# Designing a nanobody against Zymomonas mobilis gluconolactonase

Target, gluconolactonase: NGSTIGKITKFSPRLDAILDVSTPIEVIASDIQWSEGPVWVKNGNFLLFSDPPANIMRKWTPDAGVSIFLKPSGHAEPIPAGQFREPGSNGMKVGPDGKIWVADSGTRAIMKVDPVTRQRSVVVDNYKGKRFNSPNDLFFSKSGAVYFTDPPYGLTNLDESDIKEMNYNGVFRLSPDGRLDLIEAGLSRPNGLALSPDETKLYVSNSDRASPNIWVYSLDSNGLPTSRTLLRNFRKEYFDQGLAGLPDGMNIDKQGNLFASAPGGIYIFAPDGECLGLISGNPGQPLSNCCFGEKGQTLFISASHNVVRVRTKTFG

Starting nanobody binder, numbered sequentially along the chain: QVQLQESGGGLVQPGSSLRLSCAASGFTFSSYWMHWVRQAPGKGPEWVSTISYSGSTTNYATSVKGRFSISRDNPSKTLYLQMNSLRPEDSAVYYCARESGYDWFESGSYTFDYRGQGTQVTVSS

Predicted complex (target, then binder):
Amino acid sequence: NGSTIGKITKFSPRLDAILDVSTPIEVIASDIQWSEGPVWVKNGNFLLFSDPPANIMRKWTPDAGVSIFLKPSGHAEPIPAGQFREPGSNGMKVGPDGKIWVADSGTRAIMKVDPVTRQRSVVVDNYKGKRFNSPNDLFFSKSGAVYFTDPPYGLTNLDESDIKEMNYNGVFRLSPDGRLDLIEAGLSRPNGLALSPDETKLYVSNSDRASPNIWVYSLDSNGLPTSRTLLRNFRKEYFDQGLAGLPDGMNIDKQGNLFASAPGGIYIFAPDGECLGLISGNPGQPLSNCCFGEKGQTLFISASHNVVRVRTKTFG
Amino acid sequence: QVQLQESGGGLVQPGSSLRLSCAASGFTFSSYWMHWVRQAPGKGPEWVSTISYSGSTTNYATSVKGRFSISRDNPSKTLYLQMNSLRPEDSAVYYCARESGYDWFESGSYTFDYRGQGTQVTVSS
């Protein structure tokens, strides 16, 4: 074993089908200013992750360790003074076109990156003529639609930013034919999101300490929400227990188990909503997002100054 | 116990250079991200620069980028700040600080559990 952190806590014997509580949480990268948005690139077998405050997209392989993949990963330099808290890229996914699709907080757009040439291009940067705030995370449907969140975290002063054009923080769906729908405008801090494997549910986290919730939206056959229910509120974990983090990134395995960042670490929820377990960092260390990689059984987790991995019994 | 001792400040003219040092003891220095923070009279603390465990990653406030350079020597448990092209607005007490966290969701600011007594830098014509 190399360096390890944290621990895994079992809340239900159902966790045993997903991972062993004795499995080490292995550190694979250190010296990261702030890790976010990991994505596994199968064609080439490497991990990419964002370092948003550094404005760098980083690459990791077992043989070479960490290297720079893109710099800048987000906003072109020079950064306009006083406008951006986080000029870099954030959430990332491999799209149906084989390119890296990026929630690019600093560029205020959904971008895509050719993984070979590293050339960047804009997918979408506005809704009805108004610029996005600072997109944070995204998730693809099987048909190639992309859901993404647009909180103000990249902008100085957040909701009160001088450059913010929308009076809401949206969740959007971009269809494969280019239709863009605003599907939720009422969340204060929409952040991570994931689809159930049958695509009947959309999970969305709200990173607001006043409403630290994970919501579940029922979707119609067009992928649009018809209702929502609360999966979990994390006020007790945040305020009473003082656990690090707020609801953040998430991912889902092939069985529909949700792996969701919240105060305390990555929580594992069964499709019926039962909380099965928790992957925690060291005390005070938030775990912000995750992705499955390698042959599908490795969970990679962004853990502040580190990136870590956990071997699972499930497939992402 | 944890101690951080800054030195190297002084009174200099605009355009001058200074090198600040911070001697660390009482903890495993190479296990922590370290920072420089400054505080001018009547103002709140201002983050200046950060450096990773190994020294391989650094970052700077926009007001000092290109003029200041942070470094560390883990064997000697010493943190440095090279300050070039000093300006009157750089006048402040400079503190080295040990990182305890980062408030990503609200302030977007680092938190610190220890800092030293500081060293005064005064830039005046």

All structures and binding effects here are computed predictions, not experimental measurements.

1. Do the binder substitutions W33→L, Y102→F, W104→E and G108→Y leave predicted affinity intact? No, it drops sharply, so the starting design stays. Originally, W33 rests against target D31, I32, Q33 and H305, Y102 hydrogen-bonds to target E86, and W104 lies against target E86 and Y153. The variant cannot be placed reliably, and no single substitution can be blamed.

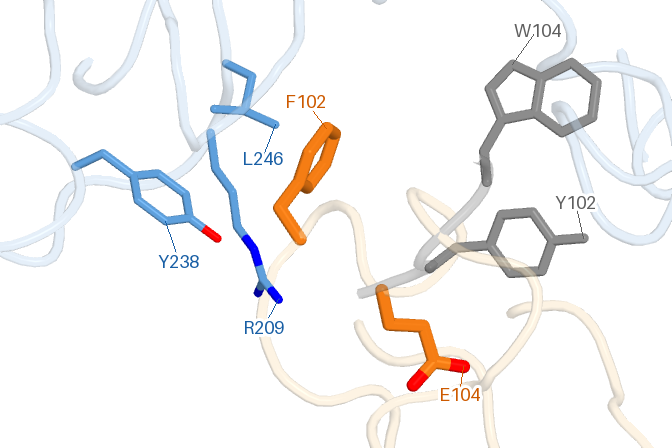
W104→E and Y102→F with target R209, Y238 and L246, the old binder overlaid on the new pose; old side chains are gray, new ones orange and target residues blue. Here and below, any dashes link polar atoms that lie close in one sampled model; only those that persist from model to model count as bonds in the text.

2. How do T50→S and T57→S affect the bound state? It is predicted to be slightly destabilised, and neither is kept. Position 50 makes no lasting contact either way. T57 hydrogen-bonds to the backbone of target D31, whereas serine only grazes that residue, which may explain the loss.

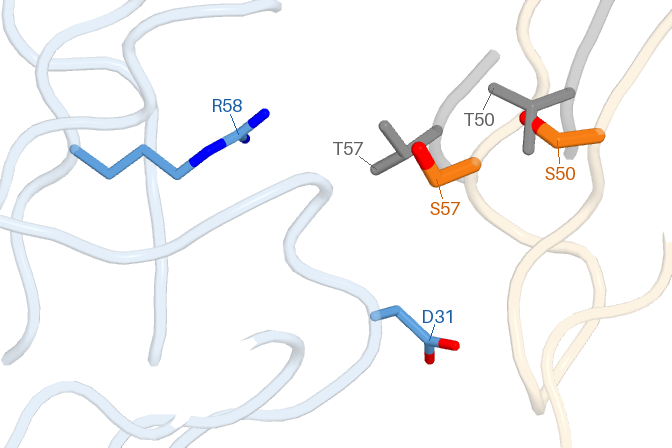
T57→S and T50→S with target D31 and R58.

3. Does the variant with S52→R, S54→K, Y102→P and F105→V lose or gain affinity? It loses a great deal of predicted affinity and is discarded. The substitutions remove serines that hydrogen-bond to target D31 and rings that contact target W34, Y153 and L246. Any of these losses could matter, but the new pose is too uncertain to interpret.

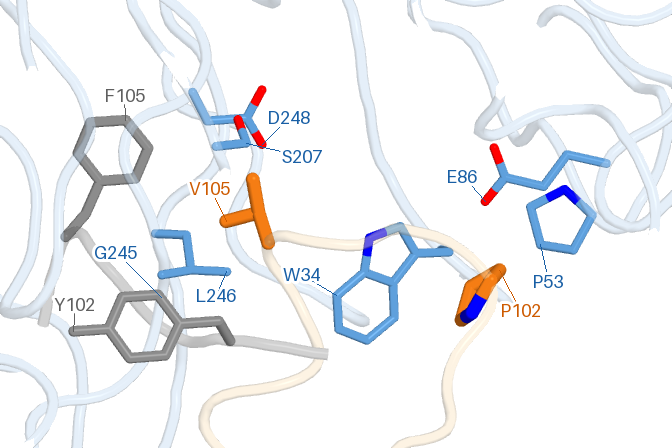
F105→V and Y102→P, the old binder overlaid on the new pose, with target W34, E86, L246 and D248.

4. Does combining S31→N, T50→S, T57→S, W104→R and S109→D retain, exceed or fall short of the starting design's binding? It is predicted to exceed it, and all five carry forward. R104 keeps tryptophan's backbone hydrogen bond to target R85 and adds salt bridges to target E36, E86 and D248. A positive charge among these acids is the likeliest cause, though it is not tested alone: binder positions 31 and 109 make no lasting contact, and the serine pair by itself is slightly unfavourable.

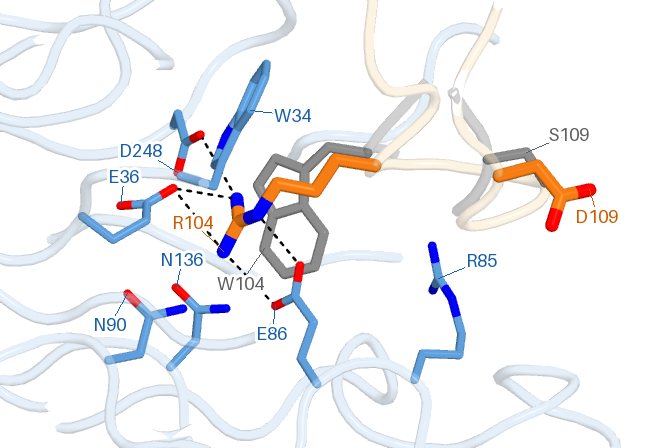
W104→R and S109→D with target W34, E36, R85, E86 and D248.

5. Is the effect of S50→V, S57→T, D109→S and T111→Y on predicted affinity positive, negative or null? Positive, making this the best design so far. The restored T57 hydrogen-bonds to target R58 and the backbone of target D31, V50 brushes target Q33, and binder N59 gains a hydrogen bond to the backbone of target P53. Positions 109 and 111 have no steady partner, though the credit cannot be divided.

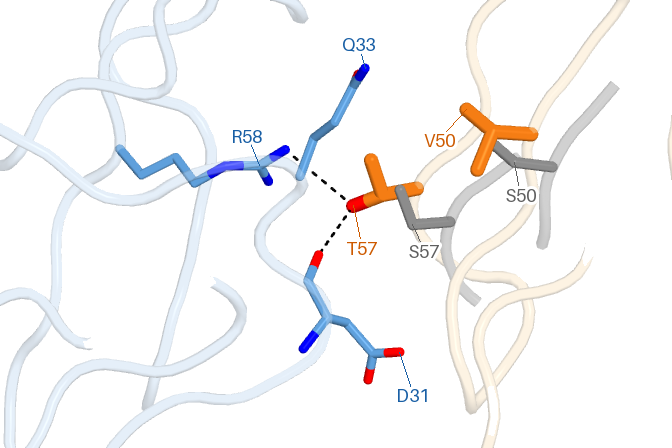
S57→T and S50→V with target D31, Q33 and R58.

6. Does F105→Y leave predicted affinity intact? Yes, it is about the same, and F105 stays. Both rings fit against target Y153, S207, G245, L246 and D248. Tyrosine adds a hydrogen bond to that aspartate, perhaps offset by the cost of stripping water from its hydroxyl.

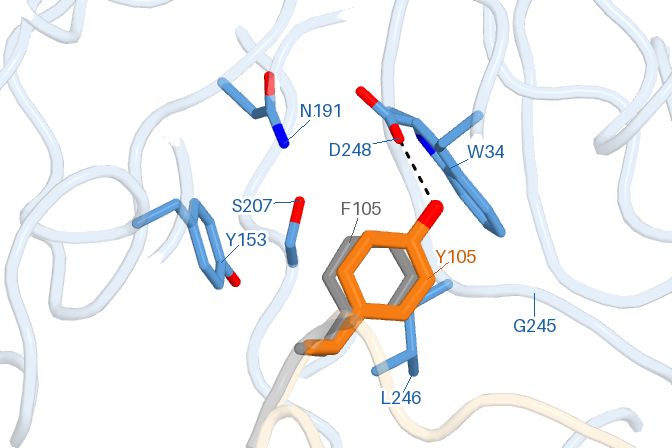
F105→Y with target Y153, S207, G245, L246 and D248.

7. What do T57→S, F105→Y and E106→D do to the bound state? They destabilise it in the model and are dropped. D106 and binder D103 gain salt bridges to target R209, while position 57 loses its hydrogen bond to target R58. Since Y105 alone is neutral, the shortened side chains at 57 and 106 are the likelier culprits.

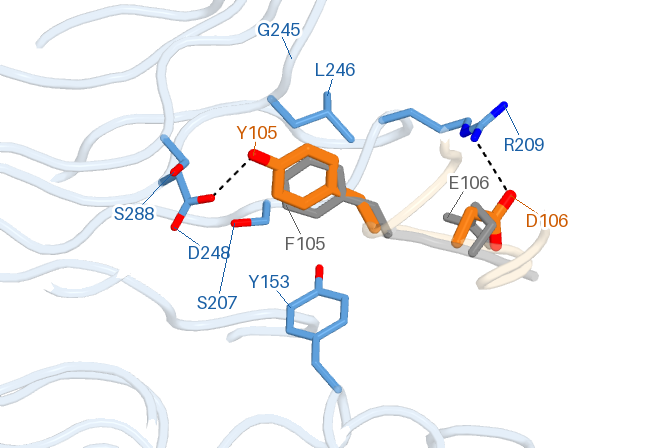
F105→Y and E106→D with target Y153, R209, L246 and D248.

8. Does the variant with V50→I and S54→T lose or gain affinity against the best design so far? It gains slightly in the prediction, and both are kept. I50 settles against target Q33, which valine hardly reaches. T54 keeps serine's hydrogen bonds to target D31 and also presses against it. Each adds a carbon, plausibly tightening the fit.

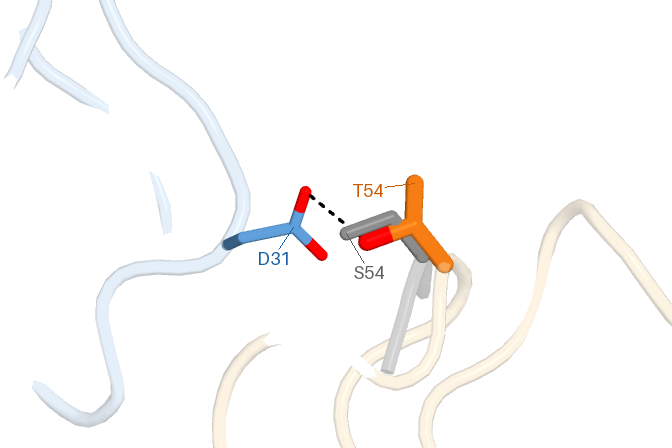
S54→T with target D31.

9. Does the G101→S variant retain, exceed or fall short of the binding of the best design so far? It is predicted to retain it, and G101 stays. Neither residue steadily touches the target. Binder R104 loses its salt bridge to target D248 at no evident cost.

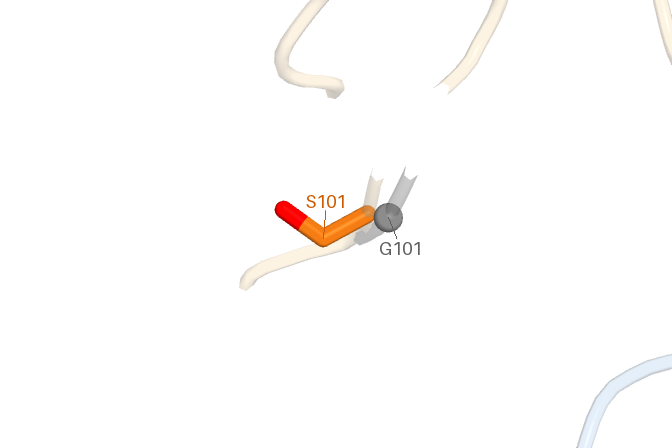
G101→S, with no target residue near enough to draw.

10. Is the effect of I50→V, T54→R and Y110→K on predicted affinity positive, negative or null? Strongly negative, so none is kept. R54 loses hold of target D31, as does binder S52. V50 and K110 only skim target Q33, giving up isoleucine's packing and tyrosine's hydrogen bond. Placing arginine near an acid does not guarantee a salt bridge; here it may be too long.

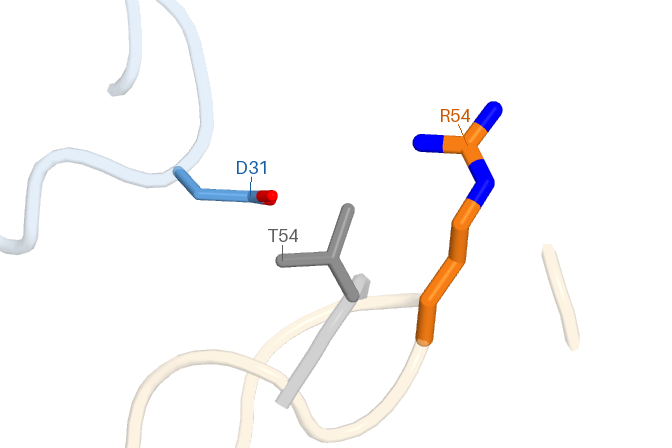
T54→R with target D31.

11. Does Y53→R leave predicted affinity unchanged? No, it actually rises slightly, and R53 carries forward. Tyrosine's hydrogen bond to target S30 gives way to a glancing contact with target D31, and binder T54 loses its backbone hydrogen bond to that aspartate. These contacts do not explain the gain.

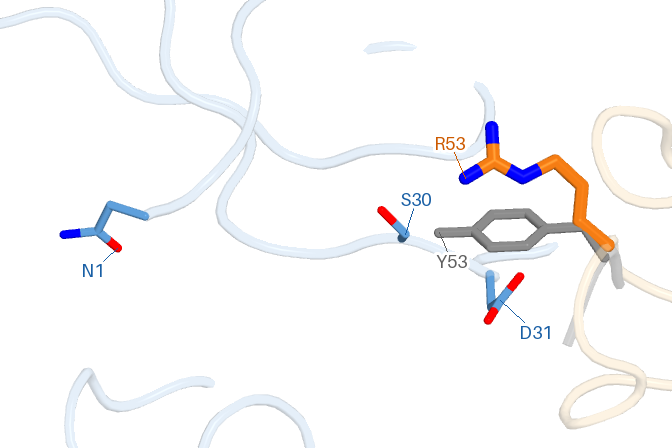
Y53→R with target N1, S30 and D31.

12. How do T54→S, G101→S and F105→Y affect the bound state? It is essentially unaltered in the model, and none is adopted. S54 trades packing against target D31 for a backbone hydrogen bond, binder S56 loses its bond to that residue, and Y105 bonds to target D248. Small gains and losses may cancel.

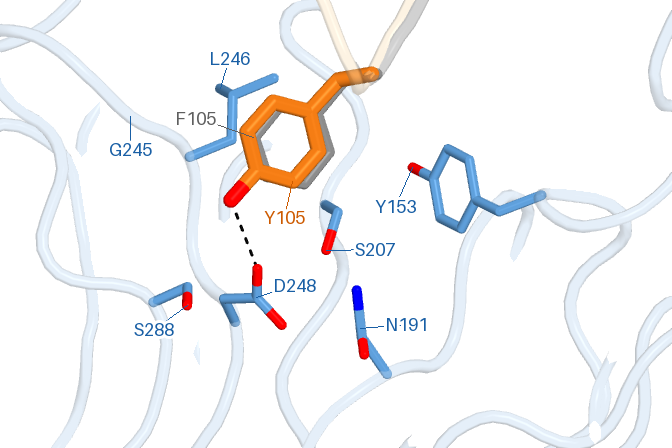
F105→Y with target Y153, N191, L246 and D248.

13. Does the variant with T54→S, G101→A and F105→Y lose or gain affinity? It loses a little predicted affinity and is set aside. The contacts at 54, 56 and 105 change as in the previous trial, whose sequence differs only at 101. Alanine there has no steady target contact, so the dip has no clear explanation.

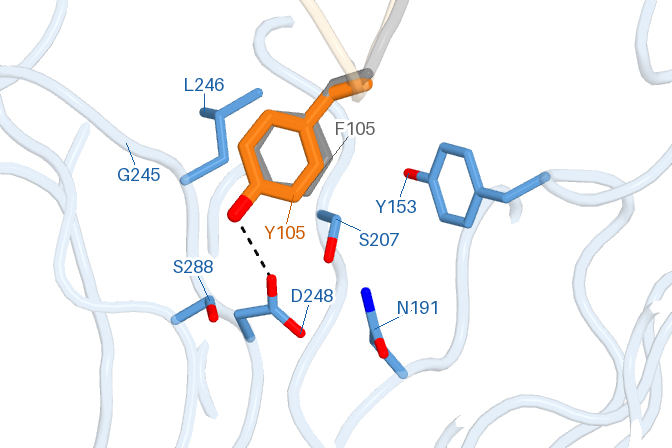
F105→Y with target Y153, S207, D248 and S288.

14. Does combining S56→N, F105→L and E106→F retain, exceed or fall short of the binding of the best design so far? It is predicted to retain it, and nothing is carried forward. N56 loses serine's hydrogen bond to target D31. L105 keeps part of the ring's packing and adds a backbone hydrogen bond to target Y153. F106 leans on target R209 and removes a negative charge near target D208, which may compensate.

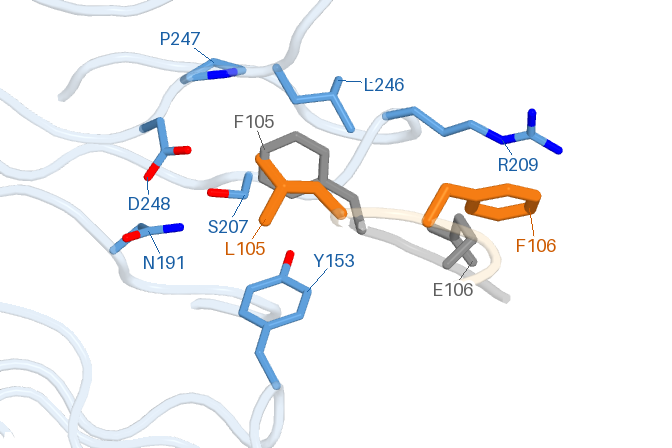
F105→L and E106→F with target Y153, R209, L246 and D248.

15. Is the effect of F105→Y alone on predicted affinity now positive, negative or null? Null, so F105 remains. Tyrosine again preserves the packing and hydrogen-bonds to target D248, and binder K65 gains a salt bridge to target E77, with no apparent benefit.

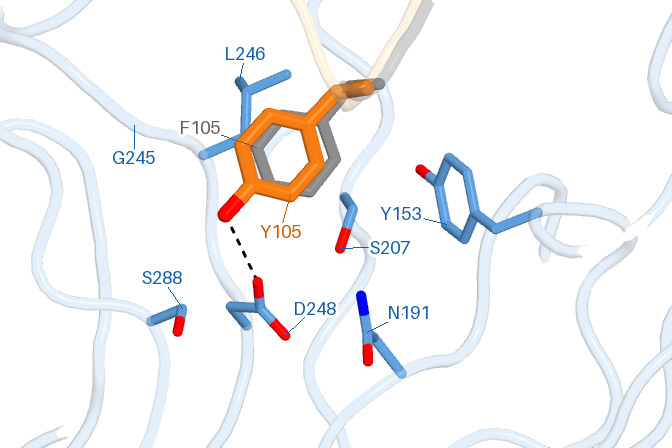
F105→Y with target Y153, G245, L246 and D248.

16. Do T57→V, Y102→M and R104→W leave predicted affinity intact? No, it falls steeply, and all are rejected. Tryptophan cannot form arginine's salt bridges to target E36, E86 and D248. Valine lacks the hydroxyl to bond with the backbone of target D31, and binder S52 and T54 also lose hydrogen bonds to that residue. M102 still contacts target W34. Damage at both acidic sites probably contributes, though the substitutions are not separated.

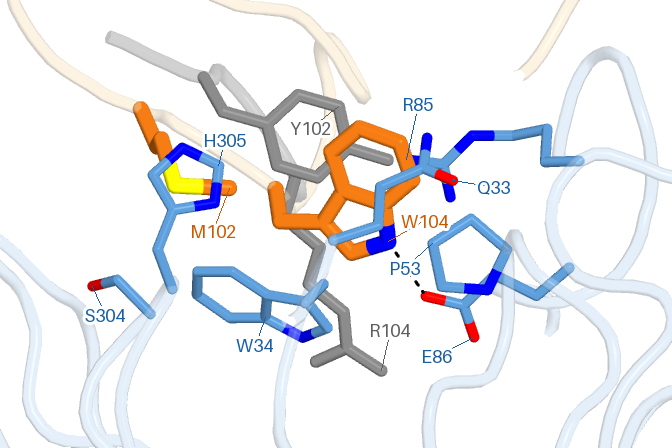
R104→W and Y102→M with target W34, P53, R85, E86, S304 and H305.

The best design overall comes from trial 11. It differs from the start by S31→N, T50→I, Y53→R, S54→T, W104→R and T111→Y, and is predicted to bind far better, with a confidently modelled interface.

Final sequence: QVQLQESGGGLVQPGSSLRLSCAASGFTFSNYWMHWVRQAPGKGPEWVSIISRTGSTTNYATSVKGRFSISRDNPSKTLYLQMNSLRPEDSAVYYCARESGYDRFESGSYYFDYRGQGTQVTVSS

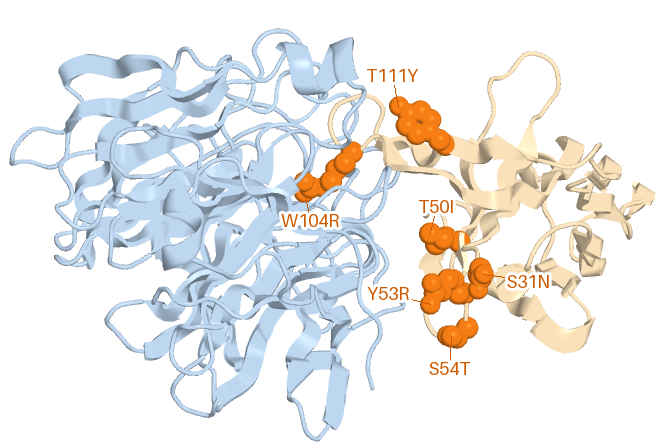
The whole final complex, target pale blue and binder pale orange, with side chains that differ from the start as orange spheres.

The predictions favour a binder that engages two acidic sites in different ways. Target E36, E86 and D248 appear to suit a long, positive arginine at binder position 104. Target D31 suits small hydroxyl-bearing residues at 52, 54, 56 and 57, with threonine apparently preferred at 57. Around these, binder W33 and I50 pack against target Q33, binder N59 and Y110 hydrogen-bond to it, binder E99 bonds to target H305, and binder Y102 rests on target W34. Position 105 takes a bulky, largely hydrophobic side chain against target Y153 and L246, where an added hydroxyl brings no advantage.

The predictions disfavour combinations that put long, positive side chains at 52 or 54, replace R104 with tryptophan, or strip several aromatic residues from the interface. Extra hydrogen bonds or salt bridges alone are no assurance of better predicted binding.